# Fitting a nanobody to a nuclease surface

How does a binder grip a surface that mixes greasy side chains with exposed backbone? The first favors close nonpolar packing, while the second needs hydrogen-bond partners to replace the water it loses. This site on a nuclease from Sphingomonadales, built from helices, short strands and loops, poses both demands at once.

Target sequence: MMLALAAAVALTGCVATDGDTVRCGDQRIRLLGIDAPEMPGHCRRGRICAPGDPITSKASLAAALTLGPIRFEQVTTDRYGRAVGIVWAGNVNTSCWQLRRGQAVYRKDWDHRGVIGRCVA

Starting nanobody: QVQLVESGGGLVQPGGSLRLSCAASGFTFSKYSMPWVRQPPGKGLEWVSGIGYDGKDTIYADSVEGRFTIIRDNDKKMVYLQMTSLKTEDTAVYYCAKGGSNSSGGFFVYEGQGTQVTVSS

Predicted complex (target, then binder):
């Protein structure tokens, strides 16, 4: 791989739980650098929520997860214990997949090392 | 019982073309993604390409992008890999695999004997 990725690990049994979250067995993973649309009522906390349809956003991530072998590079852990990082399906960065298809919005403040921002130039 | 039968390999000179076929049976073909992988001599399995269940989403390893095209025919339960501009580095046994579905996540299982592709001057 041309990118010098840290300790990416192979995962199996991964499913999308929403447009920016993946579960692989017991491990829950938040996609780095993006925010996916929320169900109605979850966007009313005084924050600008990602636009779009949460069902379509989840389906887009689910489709990406089927395309190639899953590898995960963890960048950090959030306050709720979820691993946060880059999920690869084959050579596709799934955060970039969601951004390029309009299924999530970029969050610069969540993008440690600026890796995800390169997908949305 | 899942069965995958690969064919279409052969001996070809560099720059040549081949079309690999994969006949699938024993599962609901139109619900699953279908990746191609390969095993070069003396090396492990290397992911080559993937195609989503409806044929609309395709991804390719960097080493083959622009040279290989993956196609599926859900009515005939077939997946194809059209290979052009072949290089000696493409020499390998090629396998198709049953990928994942939106409900089962990514799962990479191959069942066939593969088809040999040899690129030699």
């Amino acid at each position: 791989m041309m990118l010098a990725l840290a300790a990416a690990v192979a995962l199996t049994g991964c499913v999308a739980t929403d447009g920016d979250t993946v579960r692989c067995g017991d491990q829950r993973i938040r996609l780095l650098g993006i925010d996916a649309p929320e169900m109605p009522g979850h966007c009313r906390r005084g924050r600008i929520c990602a636009p779009g349809d949460p069902i379509t956003s989840k389906a887009s991530l689910a489709a990406a997860l089927t395309l190639g072998p899953i590898r995960f590079e963890q960048v950090t852990t959030d306050r709720y214990g979820r691993a946060v990082g880059i999920v690869w399906a084959g050579n596709v960065n799934t955060s970039c997949w969601q951004l390029r298809r309009g299924q999530a919005v970029y969050r610069k403040d969540w993008d440690h090392r600026g890796v995800i921002g390169r997908c949305v130039a | 019982q899942v069965q995958l039968v690969e064919s279409g390999g052969g001996l070809v000179q560099p720059g040549g073309s081949l079309r690999l076929s994969c006949a699938a049976s024993g599962f609901t073909f139109s619900k699953y993604s279908m990746p191609w992988v390969r095993q070069p001599p003396g090396k492990g399995l290397e992911w080559v390409s993937g195609i989503g269940y409806d044929g609309k989403d395709t991804i390719y390893a960097d080493s083959v992008e622009g040279r290989f095209t993956i196609i599926r025919d859900n009515d005939k339960k077939m997946v194809y890999l059209q290979m052009t501009s072949l290089k000696t580095e493409d020499t390998a046994v090629y396998y198709c695999a049953k990928g994942g579905s939106n409900s089962s996540g990514g799962f990479f299982v191959y069942e066939g004997q593969g088809t040999q592709v040899t690129v030699s001057s």

Every structure and outcome here is a computed prediction, and none is a laboratory measurement.

At the start, binder S33 hydrogen-bonds to the backbone of target T66. Binder D57 and I59 cover target L67, while binder W47 and F108 rest on target G68 and P69. Binder Y60 and D62 hydrogen-bond to target N91, and binder G106 pairs backbones with target C14. Each step mutates the current lead, the best design so far, and is judged against it.

## The surface around target T66 and L67

Problem 1. Binder G52 and G100 graze target L67 and T66, respectively. Is G to S at position 52, with G to Y at position 100, bad news for binding?

Solution. Yes, predicted binding suffers badly, and the starting design stays. No reliable pose emerges. Either glycine may sit where a side chain cannot fit.

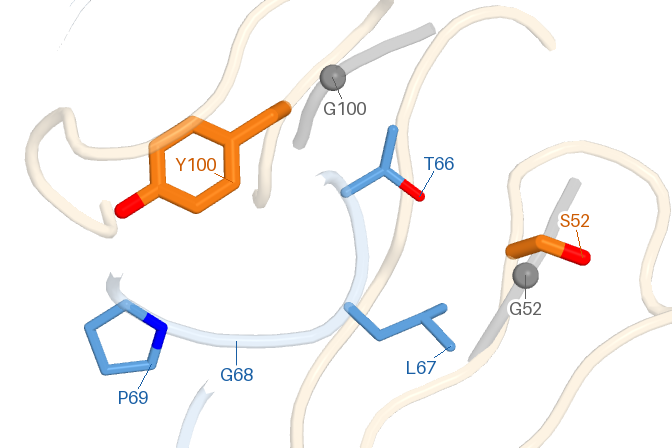
G to S at position 52 and G to Y at position 100 near target T66 and L67, with old side chains gray, new ones orange and target residues blue. Each close-up shows one of several predicted models, with close polar atoms joined by dashes; the text goes by what most predictions agree on, which may be fewer bonds.

Problem 2. Binder S104 brushes target V15, and binder G105 brushes target C14 and V15. Does S to E at position 104, with G to A at position 105, make the binder stick better?

Solution. Yes, predicted binding improves, and both mutations carry forward. Binder A105 forms a backbone hydrogen bond with target C14 and nestles against target L65 and T66, while binder E104 finds no steady partner. Alanine may fill a small hollow and steady the loop, though its effect is not isolated.

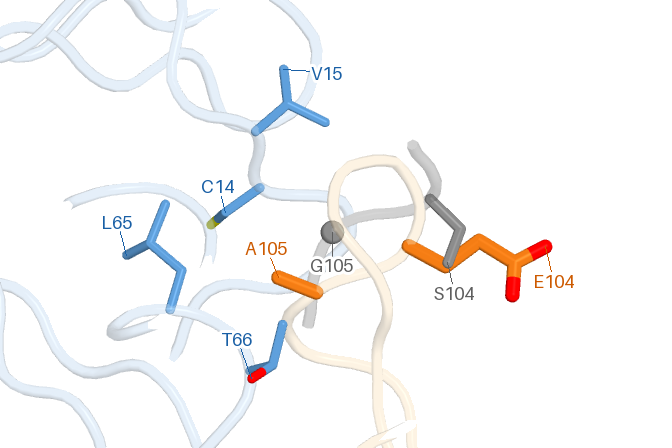
S to E at position 104 and G to A at position 105, with target C14, V15, L65 and T66.

Problem 3. Binder N102 lies against target A62, and binder F108 against target G68 and P69. Should N to W at position 102, with F to Q at position 108, leave binding intact or change it?

Solution. Change it for the worse, the prediction says, so neither is kept. The pose shifts: binder W102 reaches target A59 and A62, Q108 has no steady contact, and binder F107 takes over target G68 and P69. Binder A105 loses its hydrogen bond to target C14, which may contribute to the decline.

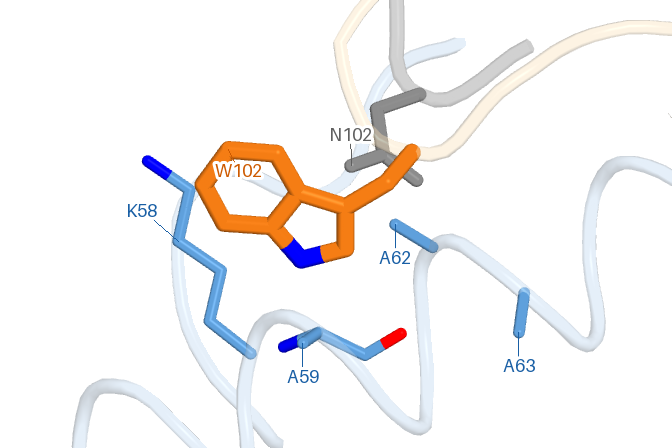
N to W at position 102, with target A59, A62 and A63.

Problem 4. Binder G100 skims target T66, and binder G106 skims target L11, T12, L65 and I70. What is the net effect of G to D at position 100 with G to L at position 106?

Solution. A large net loss in predicted binding, and the current lead stands. The binder cannot be placed with confidence. Its loop may need the small size or backbone freedom of glycine at one or both positions.

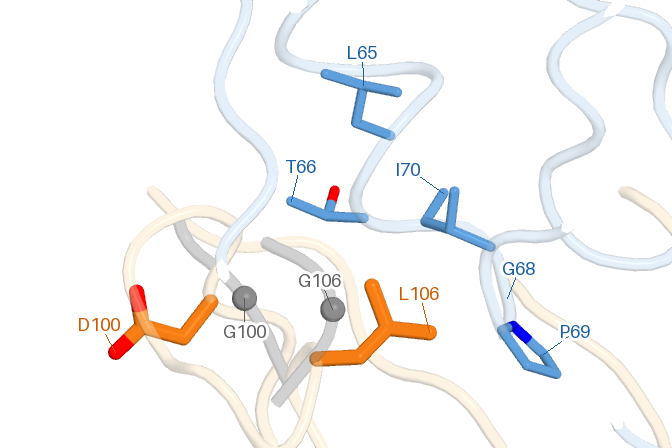
G to D at position 100 and G to L at position 106, with target L65, T66 and I70.

Problem 5. Binder D57 touches target L67 and W97 and forms a salt bridge with target R101. Binder I59 covers target L67 and V92. Is binding better or worse after D to V at position 57 and I to V at position 59?

Solution. Far worse, by prediction, and the pair is dropped. There is no dependable pose. Valine cannot form the salt bridge and has less reach than isoleucine, and either loss could matter.

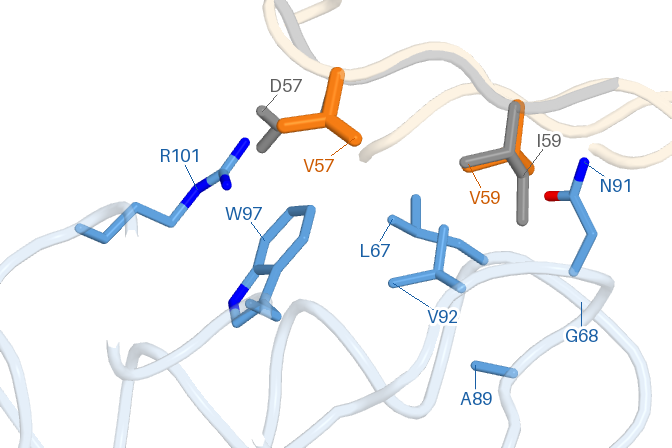
D to V at position 57 and I to V at position 59, laid onto the earlier pose beside target L67, V92, W97 and R101.

## The CDR3 loop and the helix around target A62

Problem 6. Binder S101 grazes target T66, while binder A105 bonds to the backbone of target C14 and contacts target L65 and T66. Is S to Y at position 101, with A to G at position 105, bad news?

Solution. Yes, modelled binding falls sharply, so the current lead holds. No convincing complex forms. Glycine gives up alanine's methyl group, but the starting design docks with G105, so the bulky tyrosine may share the blame.

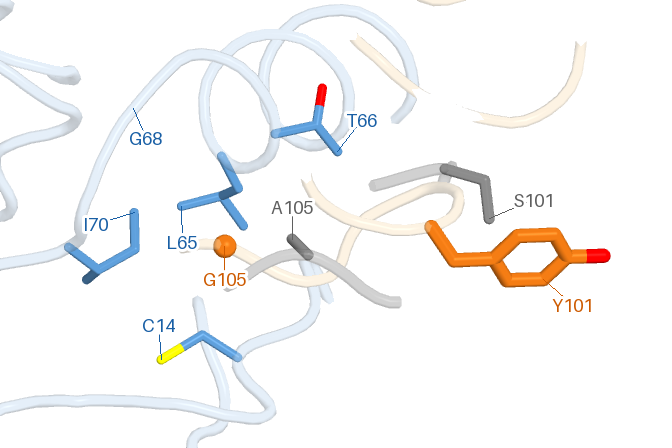
S to Y at position 101 and A to G at position 105, with target C14, L65 and T66.

Problem 7. Binder N102 meets target A62, and binder F108 covers target G68 and P69. Does N to W at position 102, with F to Y at position 108, tighten the grip?

Solution. No, expected binding is much worse, and both are discarded. The pose is uncertain, so contacts cannot explain why this pair fares worse than the pair in step 3.

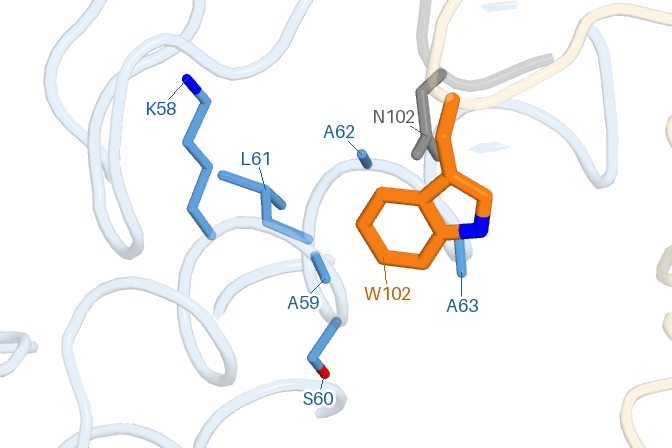
N to W at position 102, laid onto the earlier pose beside target A59, A62 and A63.

Problem 8. Binder S101 only just reaches target T66, and binder F108 rests on target G68 and P69. Should S to R at position 101, with F to Y at position 108, preserve binding or change it?

Solution. Predicted binding changes for the worse, and the current lead remains. Binder R101 still only grazes target T66, while binder Y108 has no steady contact. The added hydroxyl may suit this nonpolar patch poorly, although arginine could also carry a cost.

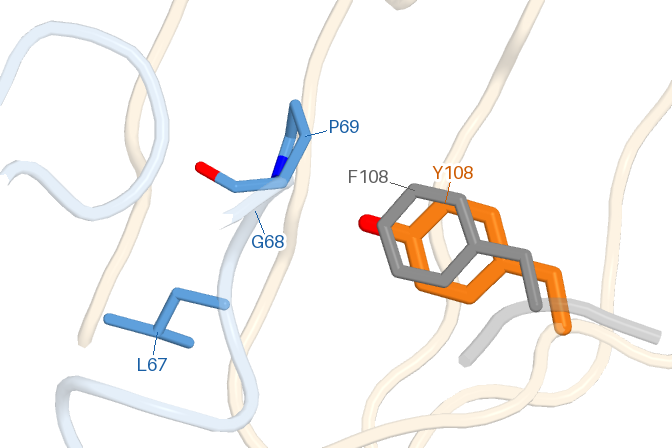
F to Y at position 108, with target L67, G68 and P69.

Problem 9. Binder N102 sits against target A62. What is the net effect of N to L at position 102 alone?

Solution. A net gain in predicted binding, and this becomes the current lead. Binder L102 covers both A62 and A63 of the target. Their methyl groups offer an amide no hydrogen bonds, so a nonpolar side chain of similar size is probably the better match.

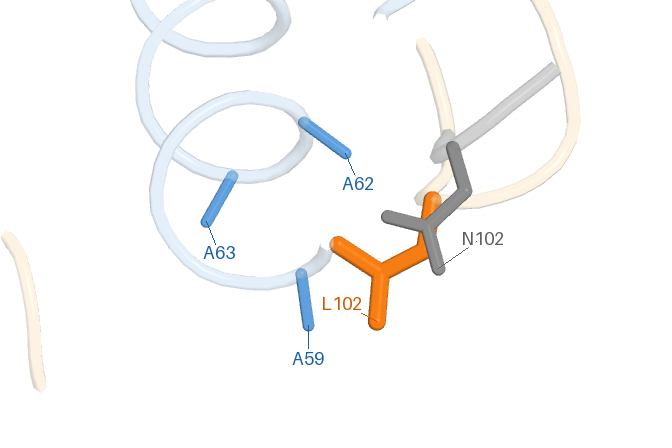
N to L at position 102, with target A59, A62 and A63.

## Target L67 and the flanks at C14 and N91

Problem 10. Binder G50 lightly touches target L67. Would the nanobody bind better or worse after G to R at position 50?

Solution. Much worse, according to the prediction, so glycine stays. No trustworthy pose appears. A long, charged side chain probably has no room beside the target's leucine.

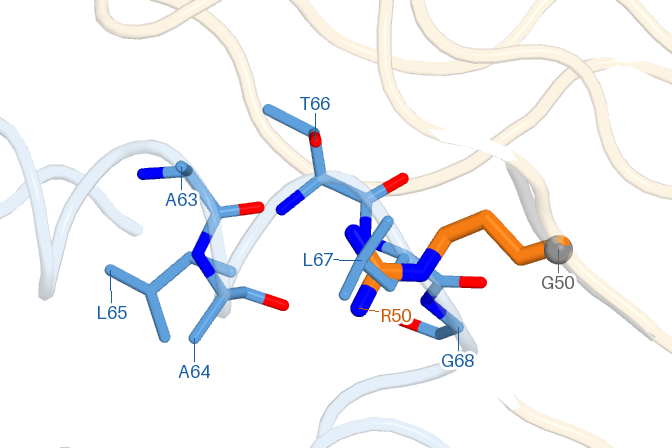
G to R at position 50, laid onto the earlier pose beside target T66, L67 and G68.

Problem 11. In the current lead, binder A105 lies against target G13 and C14. Does A to F at position 105 spell trouble for binding?

Solution. Yes, computed binding suffers, and alanine is retained. Binder F105 contacts target C14 and V15, and the pose shifts. The ring seems to fit only by moving the binder from a better position.

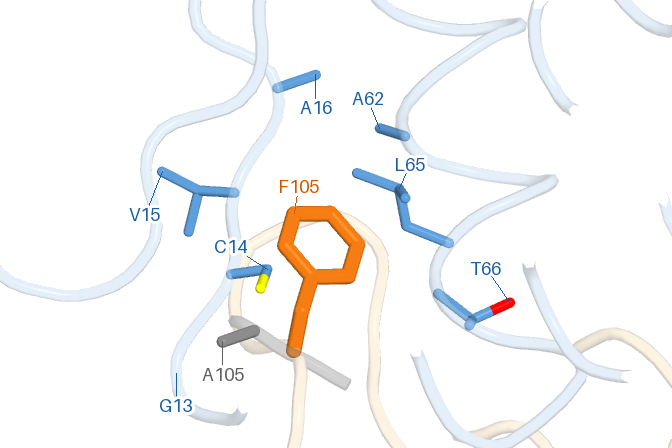
A to F at position 105, with target G13, C14, V15, L65 and T66.

Problem 12. Binder I59 rests on target L67 and V92, while binder F107 has no steady target contact. Does I to D at position 59, with F to S at position 107, help the binder stick?

Solution. Yes, predicted binding improves, and both join the current lead. Binder D59 keeps the old contacts, adds target N91 and hydrogen-bonds to its backbone. Binder S107 brushes target T12 and G13. The new bond is a plausible cause, but removing an idle aromatic ring may also help.

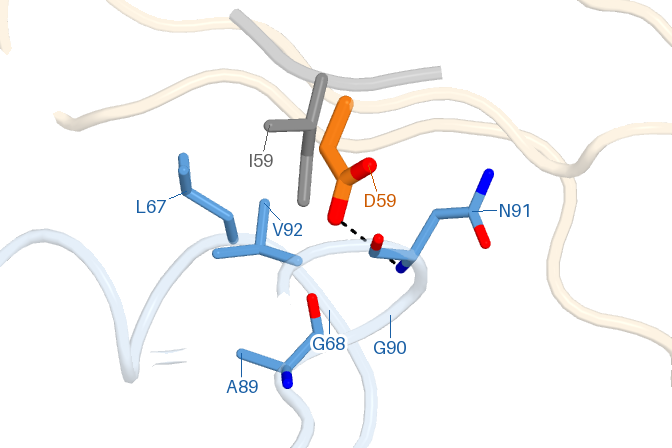
I to D at position 59, with target L67, N91 and V92.

Problem 13. Binder G50 grazes target L67. Binder A105 now pairs backbones with target G13 and C14 and touches target L65 and T66. Should G to Y at position 50, with A to Y at position 105, leave binding intact or alter it?

Solution. Alter it, with a steep predicted decline, so neither is kept. The binder finds no settled pose. Crowding is likely, since larger residues at each position also fare poorly alone in steps 10 and 11.

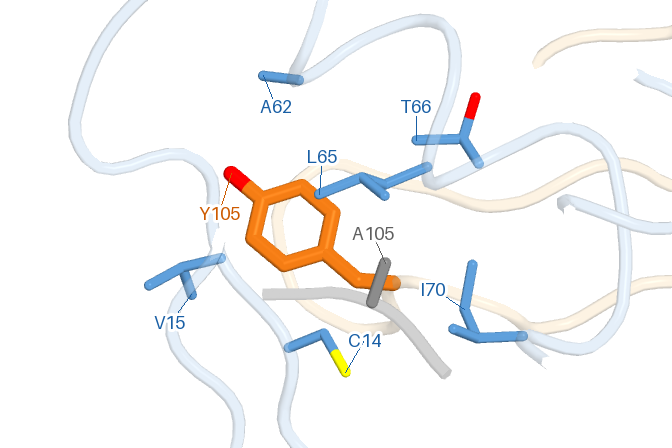
A to Y at position 105, with target C14, V15, L65 and T66.

Problem 14. Binder A105 has the same contacts with target G13, C14, L65 and T66. What is the net effect of A to T at position 105?

Solution. A large net loss in modelled binding, and alanine stays. No pose is reliable. Threonine branches close to the backbone and may disturb its pairing with the target. Size alone is an incomplete explanation, because the larger phenylalanine still docks in step 11.

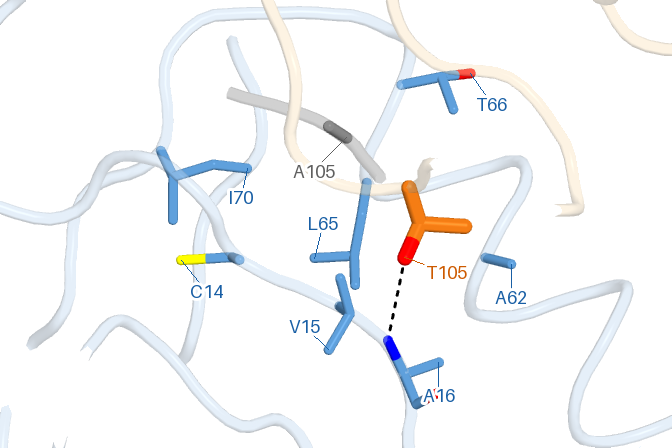
A to T at position 105, with target C14, V15, L65 and T66.

## CDR1, CDR3 and the target stretch from T66 to P69

Problem 15. Binder S33 touches target T66 and hydrogen-bonds to its backbone, while binder I51 skims target L67. Is binding better or worse after S to N at position 33 and I to F at position 51?

Solution. Far worse, as computed, and the current lead is unchanged. The complex has no dependable arrangement. Asparagine may be too long for serine's hydrogen bond, or phenylalanine may disturb the nanobody's own packing.

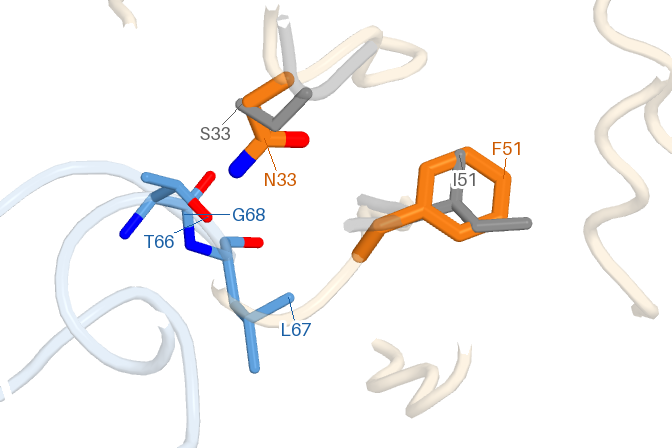
S to N at position 33 and I to F at position 51, laid onto the earlier pose beside target T66, L67 and G68.

Problem 16. Binder P35 makes no lasting contact with the target. Is P to Y at position 35 bad news for binding?

Solution. Yes, predicted binding suffers greatly, so proline remains. The binder adopts a different pose, where its Y35 contacts target M39, D53 and I55 and hydrogen-bonds to D53 and the backbone of I55. Tyrosine probably cannot fit the original interface, and its new contacts do not appear to compensate.

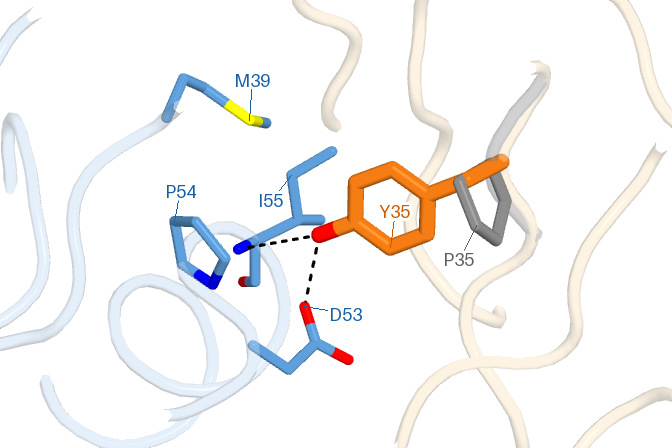
P to Y at position 35, with the old binder laid onto the new pose beside target M39, D53 and I55.

Problem 17. Binder S107 brushes target T12 and G13, and binder F108 lies over target G68 and P69. Does S to R at position 107, with F to R at position 108, make the binder stick better?

Solution. No, expected binding is far worse, and both are set aside. No credible pose results. Losing the ring's nonpolar contact could be responsible, as could placing long, positive side chains next to each other.

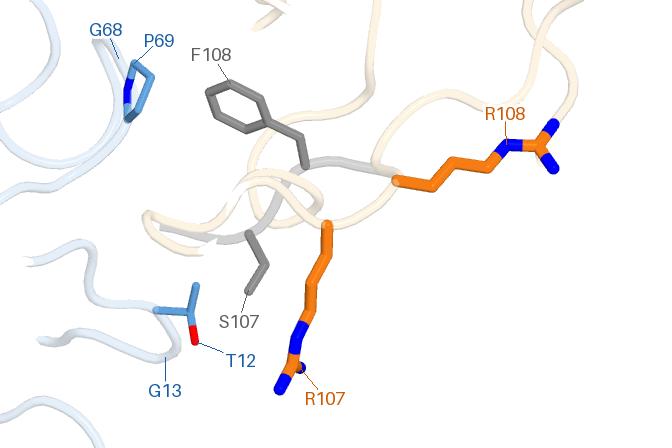
S to R at position 107 and F to R at position 108, laid onto the earlier pose beside target T12, G13, G68 and P69.

Problem 18. Binder S33 hydrogen-bonds to target T66, and binder F108 covers target G68 and P69. Should S to T at position 33, with F to E at position 108, leave binding intact or change it?

Solution. Predicted binding changes greatly for the worse, and neither is adopted. The binder's placement is uncertain. Threonine keeps a hydroxyl but may crowd the hydrogen bond, while glutamate would bring charge to a nonpolar patch. Their effects cannot be separated.

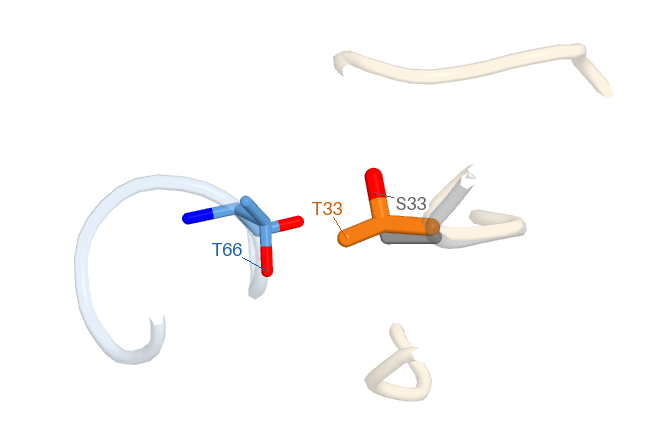
S to T at position 33, laid onto the earlier pose beside target T66.

## The whole interface

The best design is the one from step 12, with a confidently modelled interface and far better predicted binding than the start. It carries I to D at position 59, N to L at position 102, S to E at position 104, G to A at position 105 and F to S at position 107.

Final sequence: QVQLVESGGGLVQPGGSLRLSCAASGFTFSKYSMPWVRQPPGKGLEWVSGIGYDGKDTDYADSVEGRFTIIRDNDKKMVYLQMTSLKTEDTAVYYCAKGGSLSEAGSFVYEGQGTQVTVSS

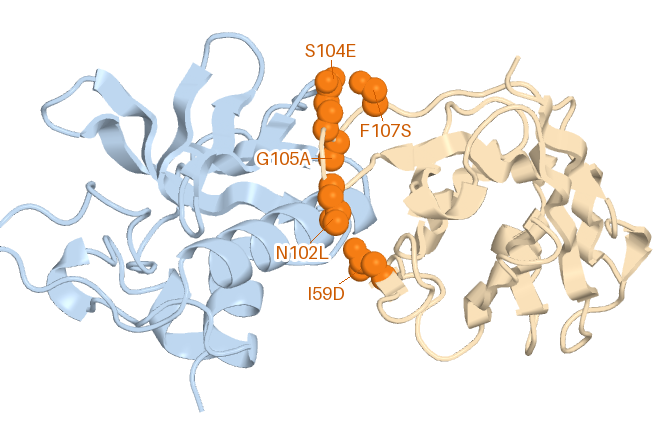
The final complex, with the target pale blue, the binder pale orange and side chains that differ from the start as orange spheres.

The predictions favor nonpolar groups sized to the target's nonpolar patches. Binder L102 covers target A62 and A63, the only gain traced to a single mutation. Binder A105 sits against target L65 and T66 while pairing backbones with target G13 and C14, and neighboring binder E104 also touches target G13. Binder W47 and F108 lay rings over target G68 and P69. Every variant replacing F108 does worse, though each carries another mutation too.

Around these patches, the predictions favor short polar side chains with definite partners: binder S33 for the backbone of target T66, binder D57 for target R101, and binder D59 for the backbone of target N91. Binder D62 and the backbone of binder Y60 also bond to target N91, although they, like W47, are never varied.

The predictions disfavor bulk at binder positions 35 and 50, and a branched or aromatic residue at 105. Paired mutations suggest similar caution at binder G52, G100, S101 and G106, and with polar or charged residues at 108. On this surface, a small residue with little contact is often best left small.